The target is a bacterial putative endonuclease containing a URI domain.

Target sequence: MAAMAAAKSDVWFVYVARCADRTLYTGIARDVATRIAQHDAGKGARYTRGRGPLVVCAVRRCKSKTEALRLEIAVKKLPREEKEVLHDARRFRALARKLESERTQPKARARSKMKA

Starting nanobody, numbered sequentially along its chain: EVQLVESGGGLVQPGGSLRLSCAASGFTFGDIIYSWVRQAPGKGLEWVAVIVLSNGDTDYVDSVKGRFTISRDNAKKSLYLQMNSLRAEDTAVYYCARRELKISDDSVEDRMVRGQGTLVTVSS

Modelled complex:
């Protein structure tokens, strides 16, 4: 238990899957295989119901659920053509880095006022 | 190289039962998902039942829940679908599918192999 917990205790994946009707679905999971099986059986999400089978096109491992949720939101906001390039790990990584950079940079106006 | 051979289809009256079998060659460990998928005349594919080998989780489409049971026999490398209380709307070609889903930090391989299918006709 401890060894399995240490290896997987807070790991989450963001995944992008193509539905049978070729629409793209974005989700998060600790175990993507189990989650995809649920989607295929119509138990995963309302959006994917009746649209199986899902083909996983892109994944990204995240260090926490919070990181995965932020990245999921960002992916969902992308135009379709930008979602389709996320199979390239460099593109997916670049998106994740951009989000982390934006989270850690304070607003210039706010910093000026606080300095005074 | 991986082959799936379905059997057990046929003509059955409403309310009857059938047991479908799927023989798999090329046994692979890991993230393997087996499914039964059906295609009714003039319709698209519908997932019927799924089993995840790594943890034994199963799931079913609502229309067959309580009537159909997916199971496996690892020693015989076989997958089964027990179908009870059959209805006319269960008429379809039933396919066995094997899905290997391998995931690393930033890459995924998702391969699916499907058999040729076995016809189930439910008619009086």
């Amino acid at each position: 238990m401890a060894a399995m917990a240490a290896a997987k205790s807070d790991v989450w994946f963001v995944y992008v899957a193509r539905c049978a009707d070729r629409t793209l679905y974005t989700g998060i999971a600790r175990d993507v295989a189990t989650r995809i099986a649920q989607h295929d059986a119509g138990k995963g999400a309302r959006y994917t119901r009746g649209r199986g089978p899902l083909v996983v096109c892109a994944v990204r491992r995240c260090k926490s659920k919070t990181e995965a949720l932020r990245l999921e939101i960002a992916v969902k906001k992308l135009p379709r053509e930008e979602k389709e390039v996320l199979h390239d790990a460099r593109r997916f990584r670049a998106l994740a880095r951009k989000l982390e950079s934006e989270r850690t940079q304070p607003k210039a106006r706010a910093r000026s006022k606080m300095k005074a | 190289e991986v082959q799936l051979v379905e059997s057990g289809g046929g003509l059955v009256q409403p309310g009857g039962s059938l047991r479908l079998s799927c023989a798999a060659s090329g046994f692979t460990f890991g993230d393997i998902i087996y499914s039964w998928v059906r295609q009714a005349p003039g319709k698209g594919l519908e997932w019927v039942a799924v089993i995840v080998l790594s943890n034994g989780d199963t799931d079913y489409v609502d229309s067959v829940k309580g009537r159909f049971t997916i199971s496996r026999d690892n020693a015989k490398k076989s997958l089964y679908l027990q179908m009870n209380s059959l209805r006319a709307e269960d008429t379809a070609v039933y396919y066995c599918a094997r899905r290997e889903l391998k995931i690393s930090d930033d890459s995924v391989e998702d391969r699916m192999v499907r058999g040729q299918g076995t016809l189930v006709t439910v008619s009086s």

All structures and binding effects described here are computed predictions, not experimental findings.

The first candidate changes binder Asn55 to Thr and Asp59 to Glu in CDR2, and Arg99 to Tyr in CDR3. This variant is predicted to behave as a poorer binder than the starting design. Neither molecule can be placed reliably on the target, so contacts cannot explain the difference. The starting design stays.

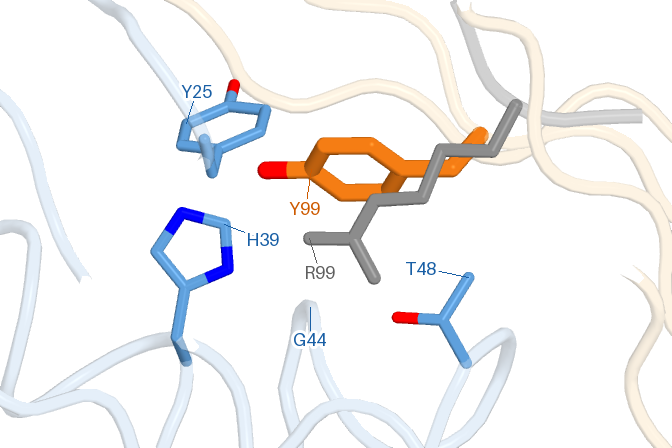
Arg99 to Tyr near target Tyr25, His39 and Thr48, with the old binder laid onto the new pose; close-ups show old side chains in gray, new ones in orange and target residues in blue. Each close-up shows one of several predicted models, with close polar atoms joined by dashes; a bond that most other predictions lack is treated as absent in the text.

With Ile103 to Tyr and Asp110 to Lys, both in CDR3, the binder is expected to grip the target less tightly. One mutation adds bulk and the other reverses a charge, but the binding geometry remains too uncertain to interpret. Neither is kept.

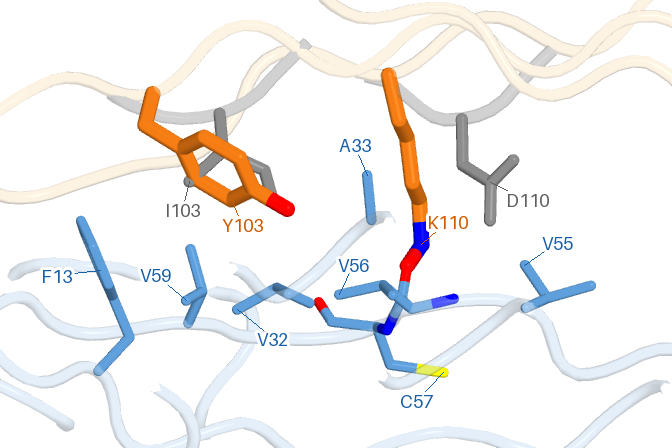
Ile103 to Tyr and Asp110 to Lys, with target Phe13, Val32, Val55 and Val56.

Changing Asp59 to Phe in CDR2 and Ser107 to Tyr in CDR3 greatly improves predicted affinity. A defined interface now appears. Binder Phe59 rests against Thr34, Ala37 and Gln38 on a target helix, while Tyr107 only grazes target Val59. An aromatic ring plausibly covers the surface around a small alanine better than a carboxylate does, although the two mutations are not tested separately. Both are carried forward.

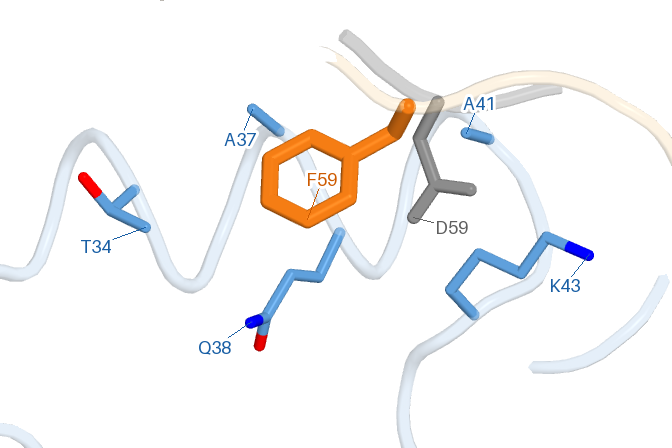
Asp59 to Phe beside target Thr34, Ala37 and Gln38.

The binder with Asp57 to Glu in CDR2 and Asp110 to Ile in CDR3 should bind less avidly than the best design so far. Either acid at position 57 merely brushes target Thr34. Binder Asp110 lies against target Val55 and hydrogen-bonds to the backbone of Val56; Ile touches both valines but cannot make that bond. Binder Leu101 also loses its packing on target Val32, Ala33 and Val56. The added nonpolar contact seems a poor exchange, and the candidate is dropped.

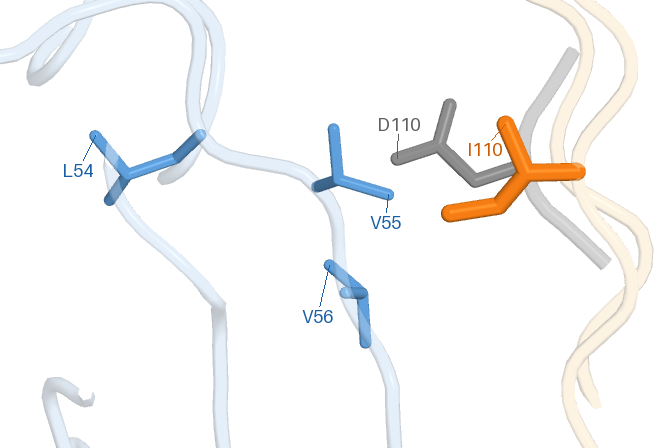
Asp110 to Ile beside target Leu54, Val55 and Val56.

The variant with Phe59 to Asp in CDR2 and Ser104 to Thr in CDR3 is modelled as a severely compromised binder. It has no dependable placement and is discarded. Binder Ser104 only skims target Phe13 and Val59, so removing the Phe59 ring from the target helix is the likelier cause.

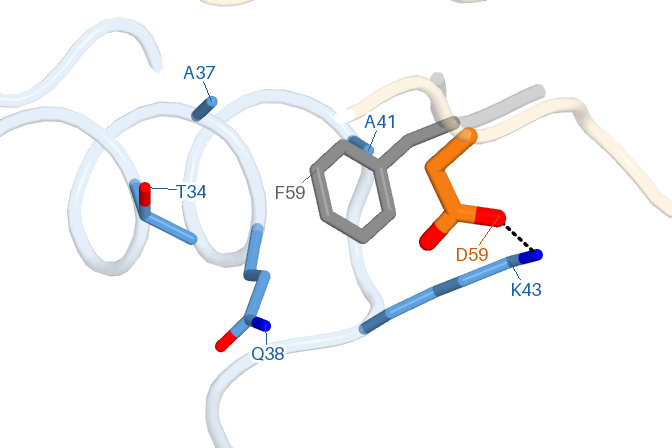
Phe59 to Asp, with target Thr34, Ala37 and Gln38.

The form combining Phe59 to Asp with the CDR3 mutations Arg99 to Gln and Tyr107 to Thr is predicted to grip far less tightly. Again the defined interface disappears. Besides the ring, it gives up binder Arg99, which forms a salt bridge with target Asp40 and a hydrogen bond to the backbone of Leu54. Neutral Gln cannot replace the charge pairing, but its share of the loss is unknown. Nothing is kept.

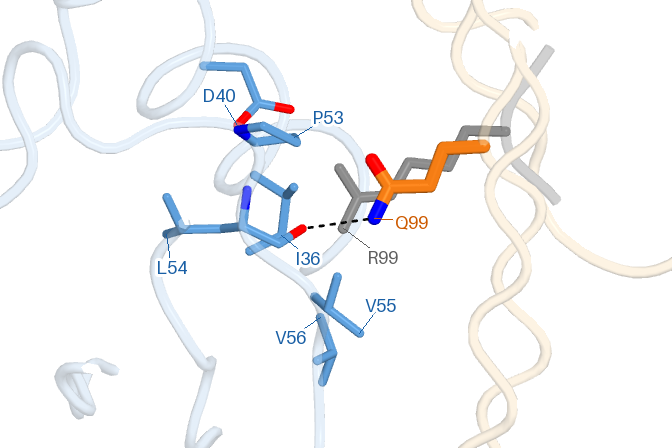
Arg99 to Gln, with target Ile36, Asp40 and Leu54.

Mutating Val52 to Asp in CDR2 and Asp105 to Gln in CDR3 weakens computed affinity. Binder Val52 sits at the fringe of the target helix. Asp there gains a hydrogen bond to target Thr34 but comes close to target Asp31, which probably repels it. Binder Gln105 keeps the backbone hydrogen bond to target Arg61 but no longer packs against that residue. Binder Val50 gains contact with target Ala41, while Phe59 loses target Thr34. The pair is set aside.

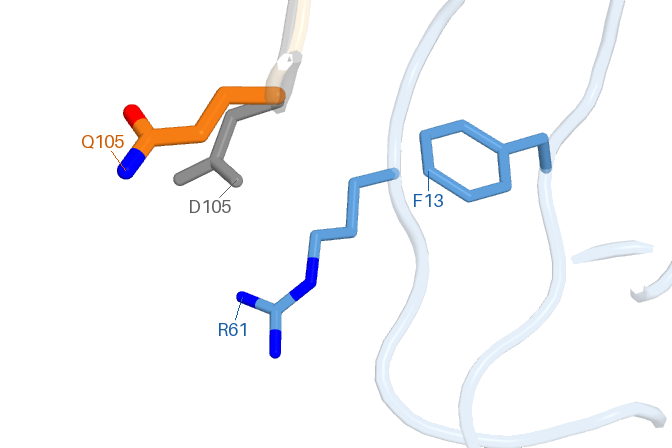
Asp105 to Gln near target Phe13 and Arg61.

A binder carrying Asp57 to Glu, Asp105 to Asn and Asp110 to Phe is expected to bind less avidly than the best design so far. Glu57 remains peripheral, and Asn105 loses the backbone bond to target Arg61. Phe110, like Ile, covers target Val55 and Val56 without a hydrogen bond. Binder Asp31, Asp106 and Val108 also lose some packing. CDR3 appears less well seated on the target strands, and the candidate is dropped.

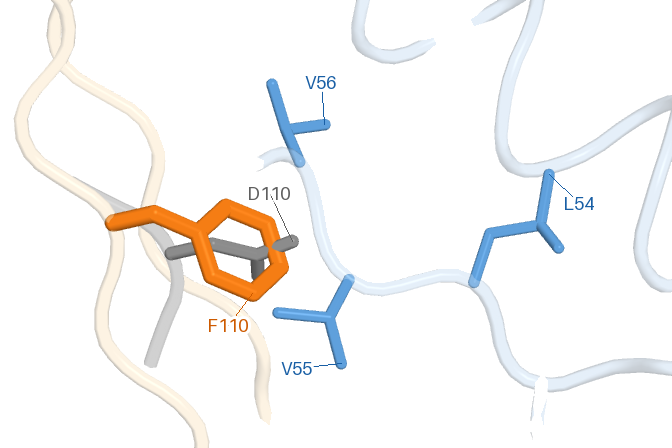
Asp110 to Phe beside target Leu54, Val55 and Val56.

The variant with Phe59 to Gln, plus Val108 to Phe and Asp110 to Met in CDR3, is predicted to be a much poorer binder. Gln59 touches target Ala41 instead of the ring's helical patch. Phe108 reaches only what Val already covers, target Val56 through Val59, and Met110 forfeits the bond to the target backbone. Binder Tyr60 and Asp62 also lose their polar links to target Lys43. All three mutations are rejected.

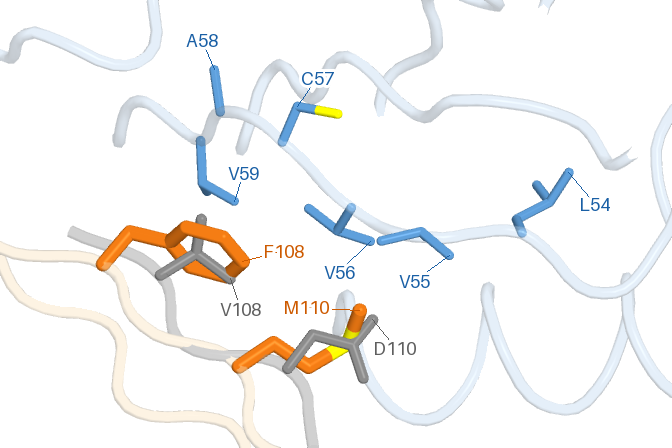
Val108 to Phe and Asp110 to Met along target Leu54 through Val59.

With Asp31 to Ile in CDR1 and Arg99 to Asp in CDR3, the binder's modelled grip is far looser. Binder Asp31 previously lies against target Ala33, but this candidate cannot be placed with confidence. Asp99 would face target Asp40 with a like charge, a plausible cause that the paired mutation leaves unproven. Neither is retained.

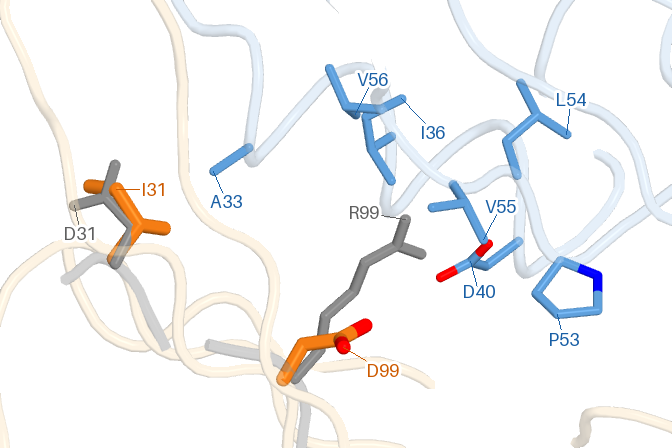
Arg99 to Asp and Asp31 to Ile, laid onto the earlier design's pose, with target Ala33, Asp40 and Leu54.

Changing Asp57 to Tyr in CDR2 and Arg99 to Lys in CDR3 improves predicted affinity. Tyr57 packs against target Thr34, which Asp hardly reaches. Lys99 keeps the hydrogen bond to the target Leu54 backbone and trades the Asp40 salt bridge for contact with target Ile36. That bridge thus seems dispensable, and fuller coverage of the helix may explain the gain. Both mutations join Phe59 and Tyr107 in the best design so far.

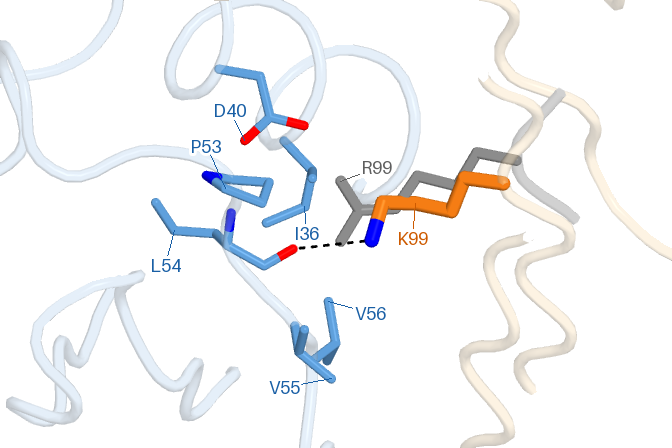
Arg99 to Lys near target Ile36, Asp40 and Leu54.

The binder with Ile33 to Leu in CDR1 and Tyr107 to Glu in CDR3 is expected to bind less avidly. Leu33 meets the same target residues as Ile, Ala33 and Ala37, and Glu107 makes only glancing contacts. The cost may be indirect: binder Leu101 loses target Val32, and the binder's Asp31 approaches the target's Asp31. The candidate is not kept.

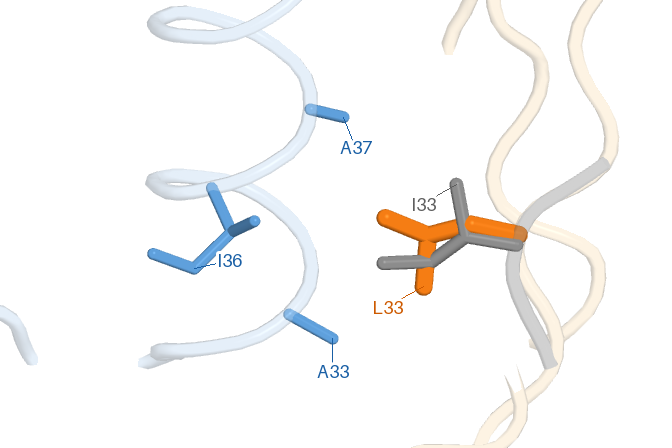
Ile33 to Leu against target Ala33, Ile36 and Ala37.

The variant reverting Phe59 to Asp, Lys99 to Arg and Tyr107 to Ser is modelled as a compromised binder. Asp59 leaves the ring's patch and pairs with target Lys43, while Arg99 regains target Asp40 at the expense of Ile36. These salt bridges apparently do not repay the lost packing, and the reversions are dropped. Still, this candidate differs from the start only by Tyr57, so that mutation alone suffices to give a defined predicted interface.

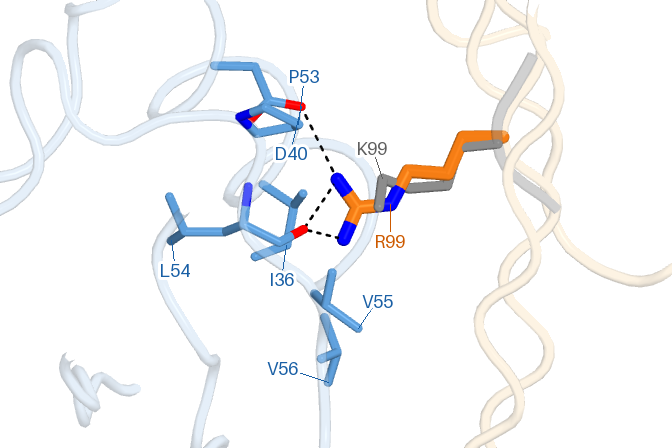
Lys99 to Arg near target Ile36, Asp40 and Leu54.

The form with Phe59 to Asp, plus Leu101 to Ile and Val108 to Tyr in CDR3, is predicted to grip much less tightly. Asp59 again pairs with target Lys43. Where Leu101 touches target Val32, Ala33 and Val56, Ile keeps only Ala33. Tyr108 adds a hydrogen bond to the target Cys57 backbone, and binder Lys99 swaps target Ile36 for a salt bridge with Asp40. Once more, polar gains seem not to offset packing losses, and nothing is carried forward.

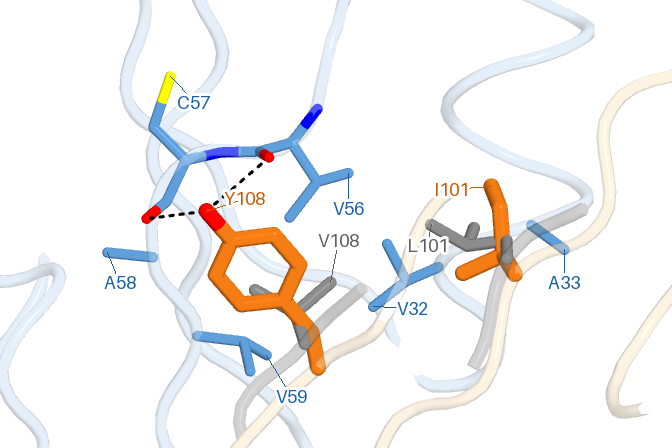
Val108 to Tyr and Leu101 to Ile, with target Val32, Ala33 and Val56 through Val59.

Mutating Lys99 to Met and Leu101 to Met in CDR3 sharply weakens computed affinity. No reliable binding geometry remains, and the pair is discarded. Met lacks the amino group that Lys can offer the target Leu54 backbone, and at position 101 it may fit the nonpolar surface less snugly than Leu. Either could be responsible.

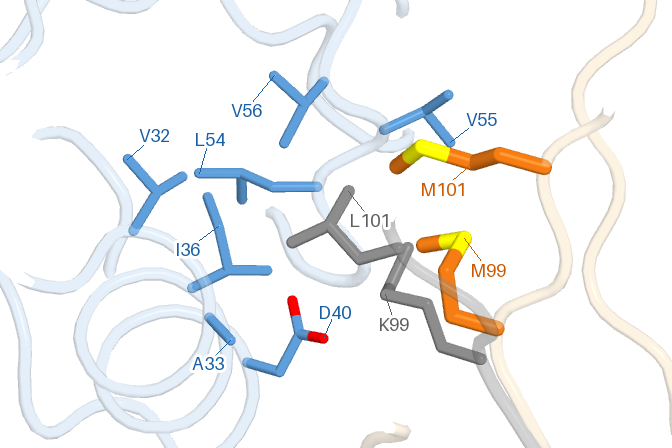
Leu101 to Met and Lys99 to Met, laid onto the earlier design's pose, with target Val32, Ile36 and Leu54.

A binder with Asp106 to Glu and Val108 to Met, both in CDR3, is expected to bind less avidly than the best design so far. Glu106 preserves the salt bridge with target Arg93 but loses contact with Ala89, and Met108 loses target Ala58. Both longer side chains touch less of the target, suggesting that compact residues fit this stretch. Neither is adopted.

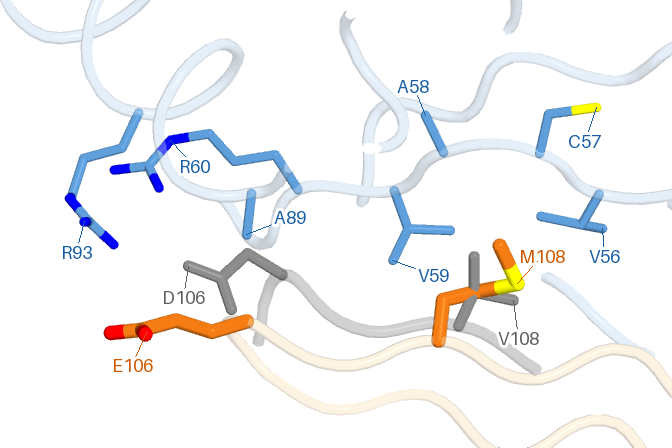
Val108 to Met and Asp106 to Glu, with target Ala58, Ala89 and Arg93.

The variant with Phe59 to Leu and Asp110 to Asn is predicted to be roughly equivalent to the best design so far. Leu59 shifts to target Gln38 and Lys43, while Asn110 preserves the hydrogen bond to the target Val56 backbone, hinting that this bond matters more than the charge. Binder Tyr60 loses its bond to target Lys43, perhaps offset by new contacts from binder Tyr57 to target Gln38 and binder Trp47 to target Ala41. Phe59 and Asp110 stay.

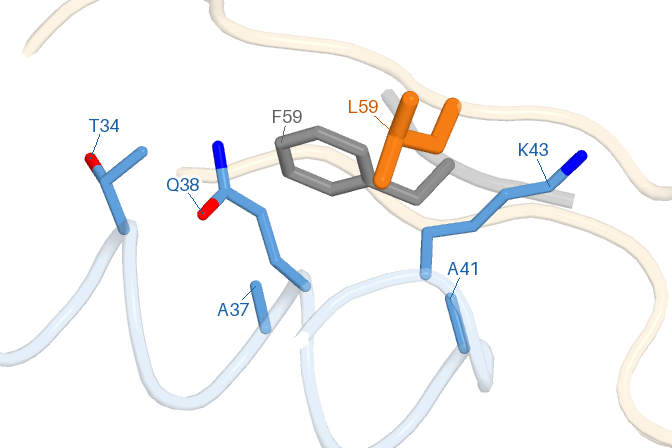
Phe59 to Leu near target Thr34, Gln38 and Lys43.

With Phe29 to Ser in CDR1, and Leu101 to Ile and Tyr107 to Thr in CDR3, the binder is modelled as gripping more tightly. Position 29 has no steady target contact either way, and Thr107 stays peripheral. Ile101 keeps target Ala33 and exchanges Val32 and Val56 for Ile36. Binder Asp105 loses some contact with target Arg61, and the two chains' Asp31 residues draw close, so the contacts do not readily explain the gain. All three mutations are carried forward.

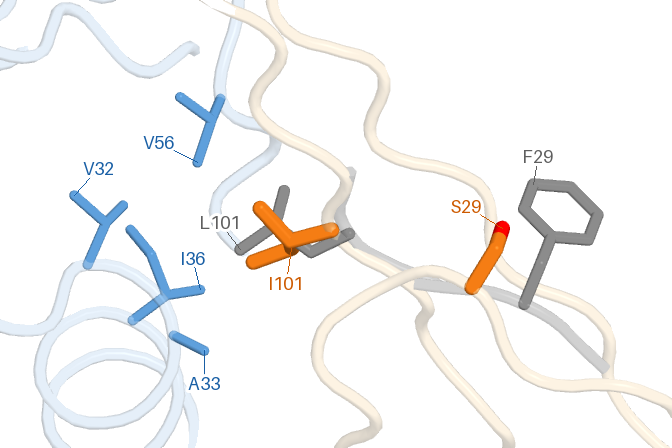
Leu101 to Ile and Phe29 to Ser, with target Val32, Ala33, Ile36 and Val56.

Changing Val52 to Ser in CDR2 and Asp110 to Trp in CDR3 greatly weakens predicted affinity. Binder Ser52 and Ser54 gain hydrogen bonds to target Thr34. Trp110, however, touches only target Val55, losing both the packing and the backbone bond at Val56. This is the likelier cost, given the earlier candidates with nonpolar residues there. The pair is rejected.

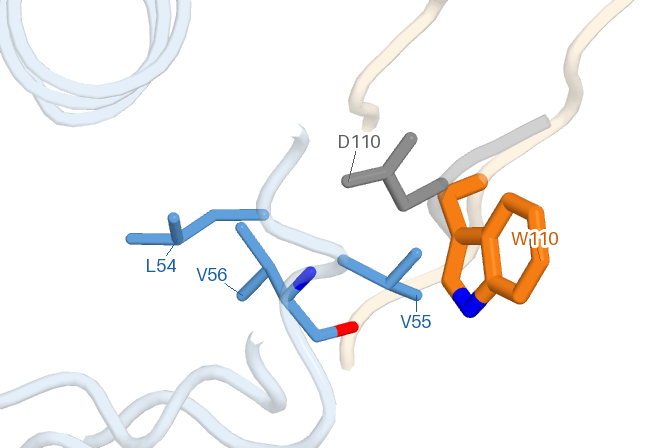
Asp110 to Trp beside target Leu54, Val55 and Val56.

The best design overall carries Phe29 to Ser, Asp57 to Tyr, Asp59 to Phe, Arg99 to Lys, Leu101 to Ile and Ser107 to Thr. It is predicted to bind far better than the start, with a confidently modelled interface.

Final sequence: EVQLVESGGGLVQPGGSLRLSCAASGFTSGDIIYSWVRQAPGKGLEWVAVIVLSNGYTFYVDSVKGRFTISRDNAKKSLYLQMNSLRAEDTAVYYCARKEIKISDDTVEDRMVRGQGTLVTVSS

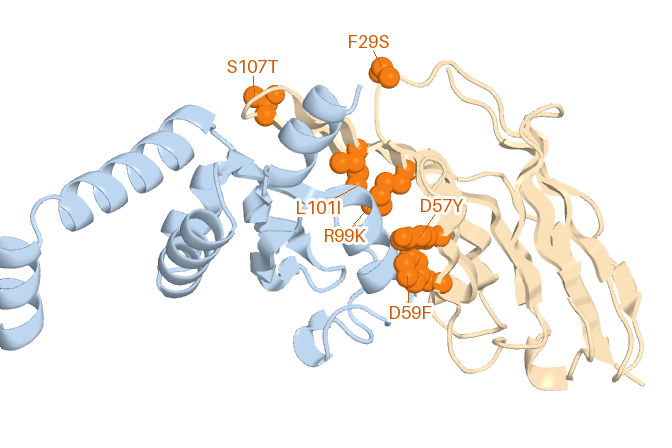
The final complex, with the target in pale blue, the binder in pale orange and side chains that differ from the start as orange spheres.

The predictions favor a binder that covers both the target helix from Val32 to Ala41 and the strand from Val55 to Arg61. On the helix, they favor aromatic or aliphatic side chains: Tyr at binder position 57, Phe or possibly Leu at 59, and Ile at 33 and 101. Binder position 99 suits a long, positive hydrogen-bond donor that reaches the target Leu54 backbone, with Lys also able to lie against Ile36. Binder framework residues Trp47, Tyr60 and Asp62 add support around target Asp40 and Lys43.

Along the strand, the predictions favor compact Val at binder position 108 and Asp or Asn at 110 to bond with the target Val56 backbone. Nearby, binder Ile103 covers target Phe13, Val32 and Val59, Asp105 meets target Arg61, and Asp106 pairs with target Arg93. They disfavor acids at binder positions 52, 59 and 99, larger residues at 108, nonpolar residues at 110, and salt bridges gained at the cost of packing. Because the mutations come in groups, these preferences are inferences from combinations.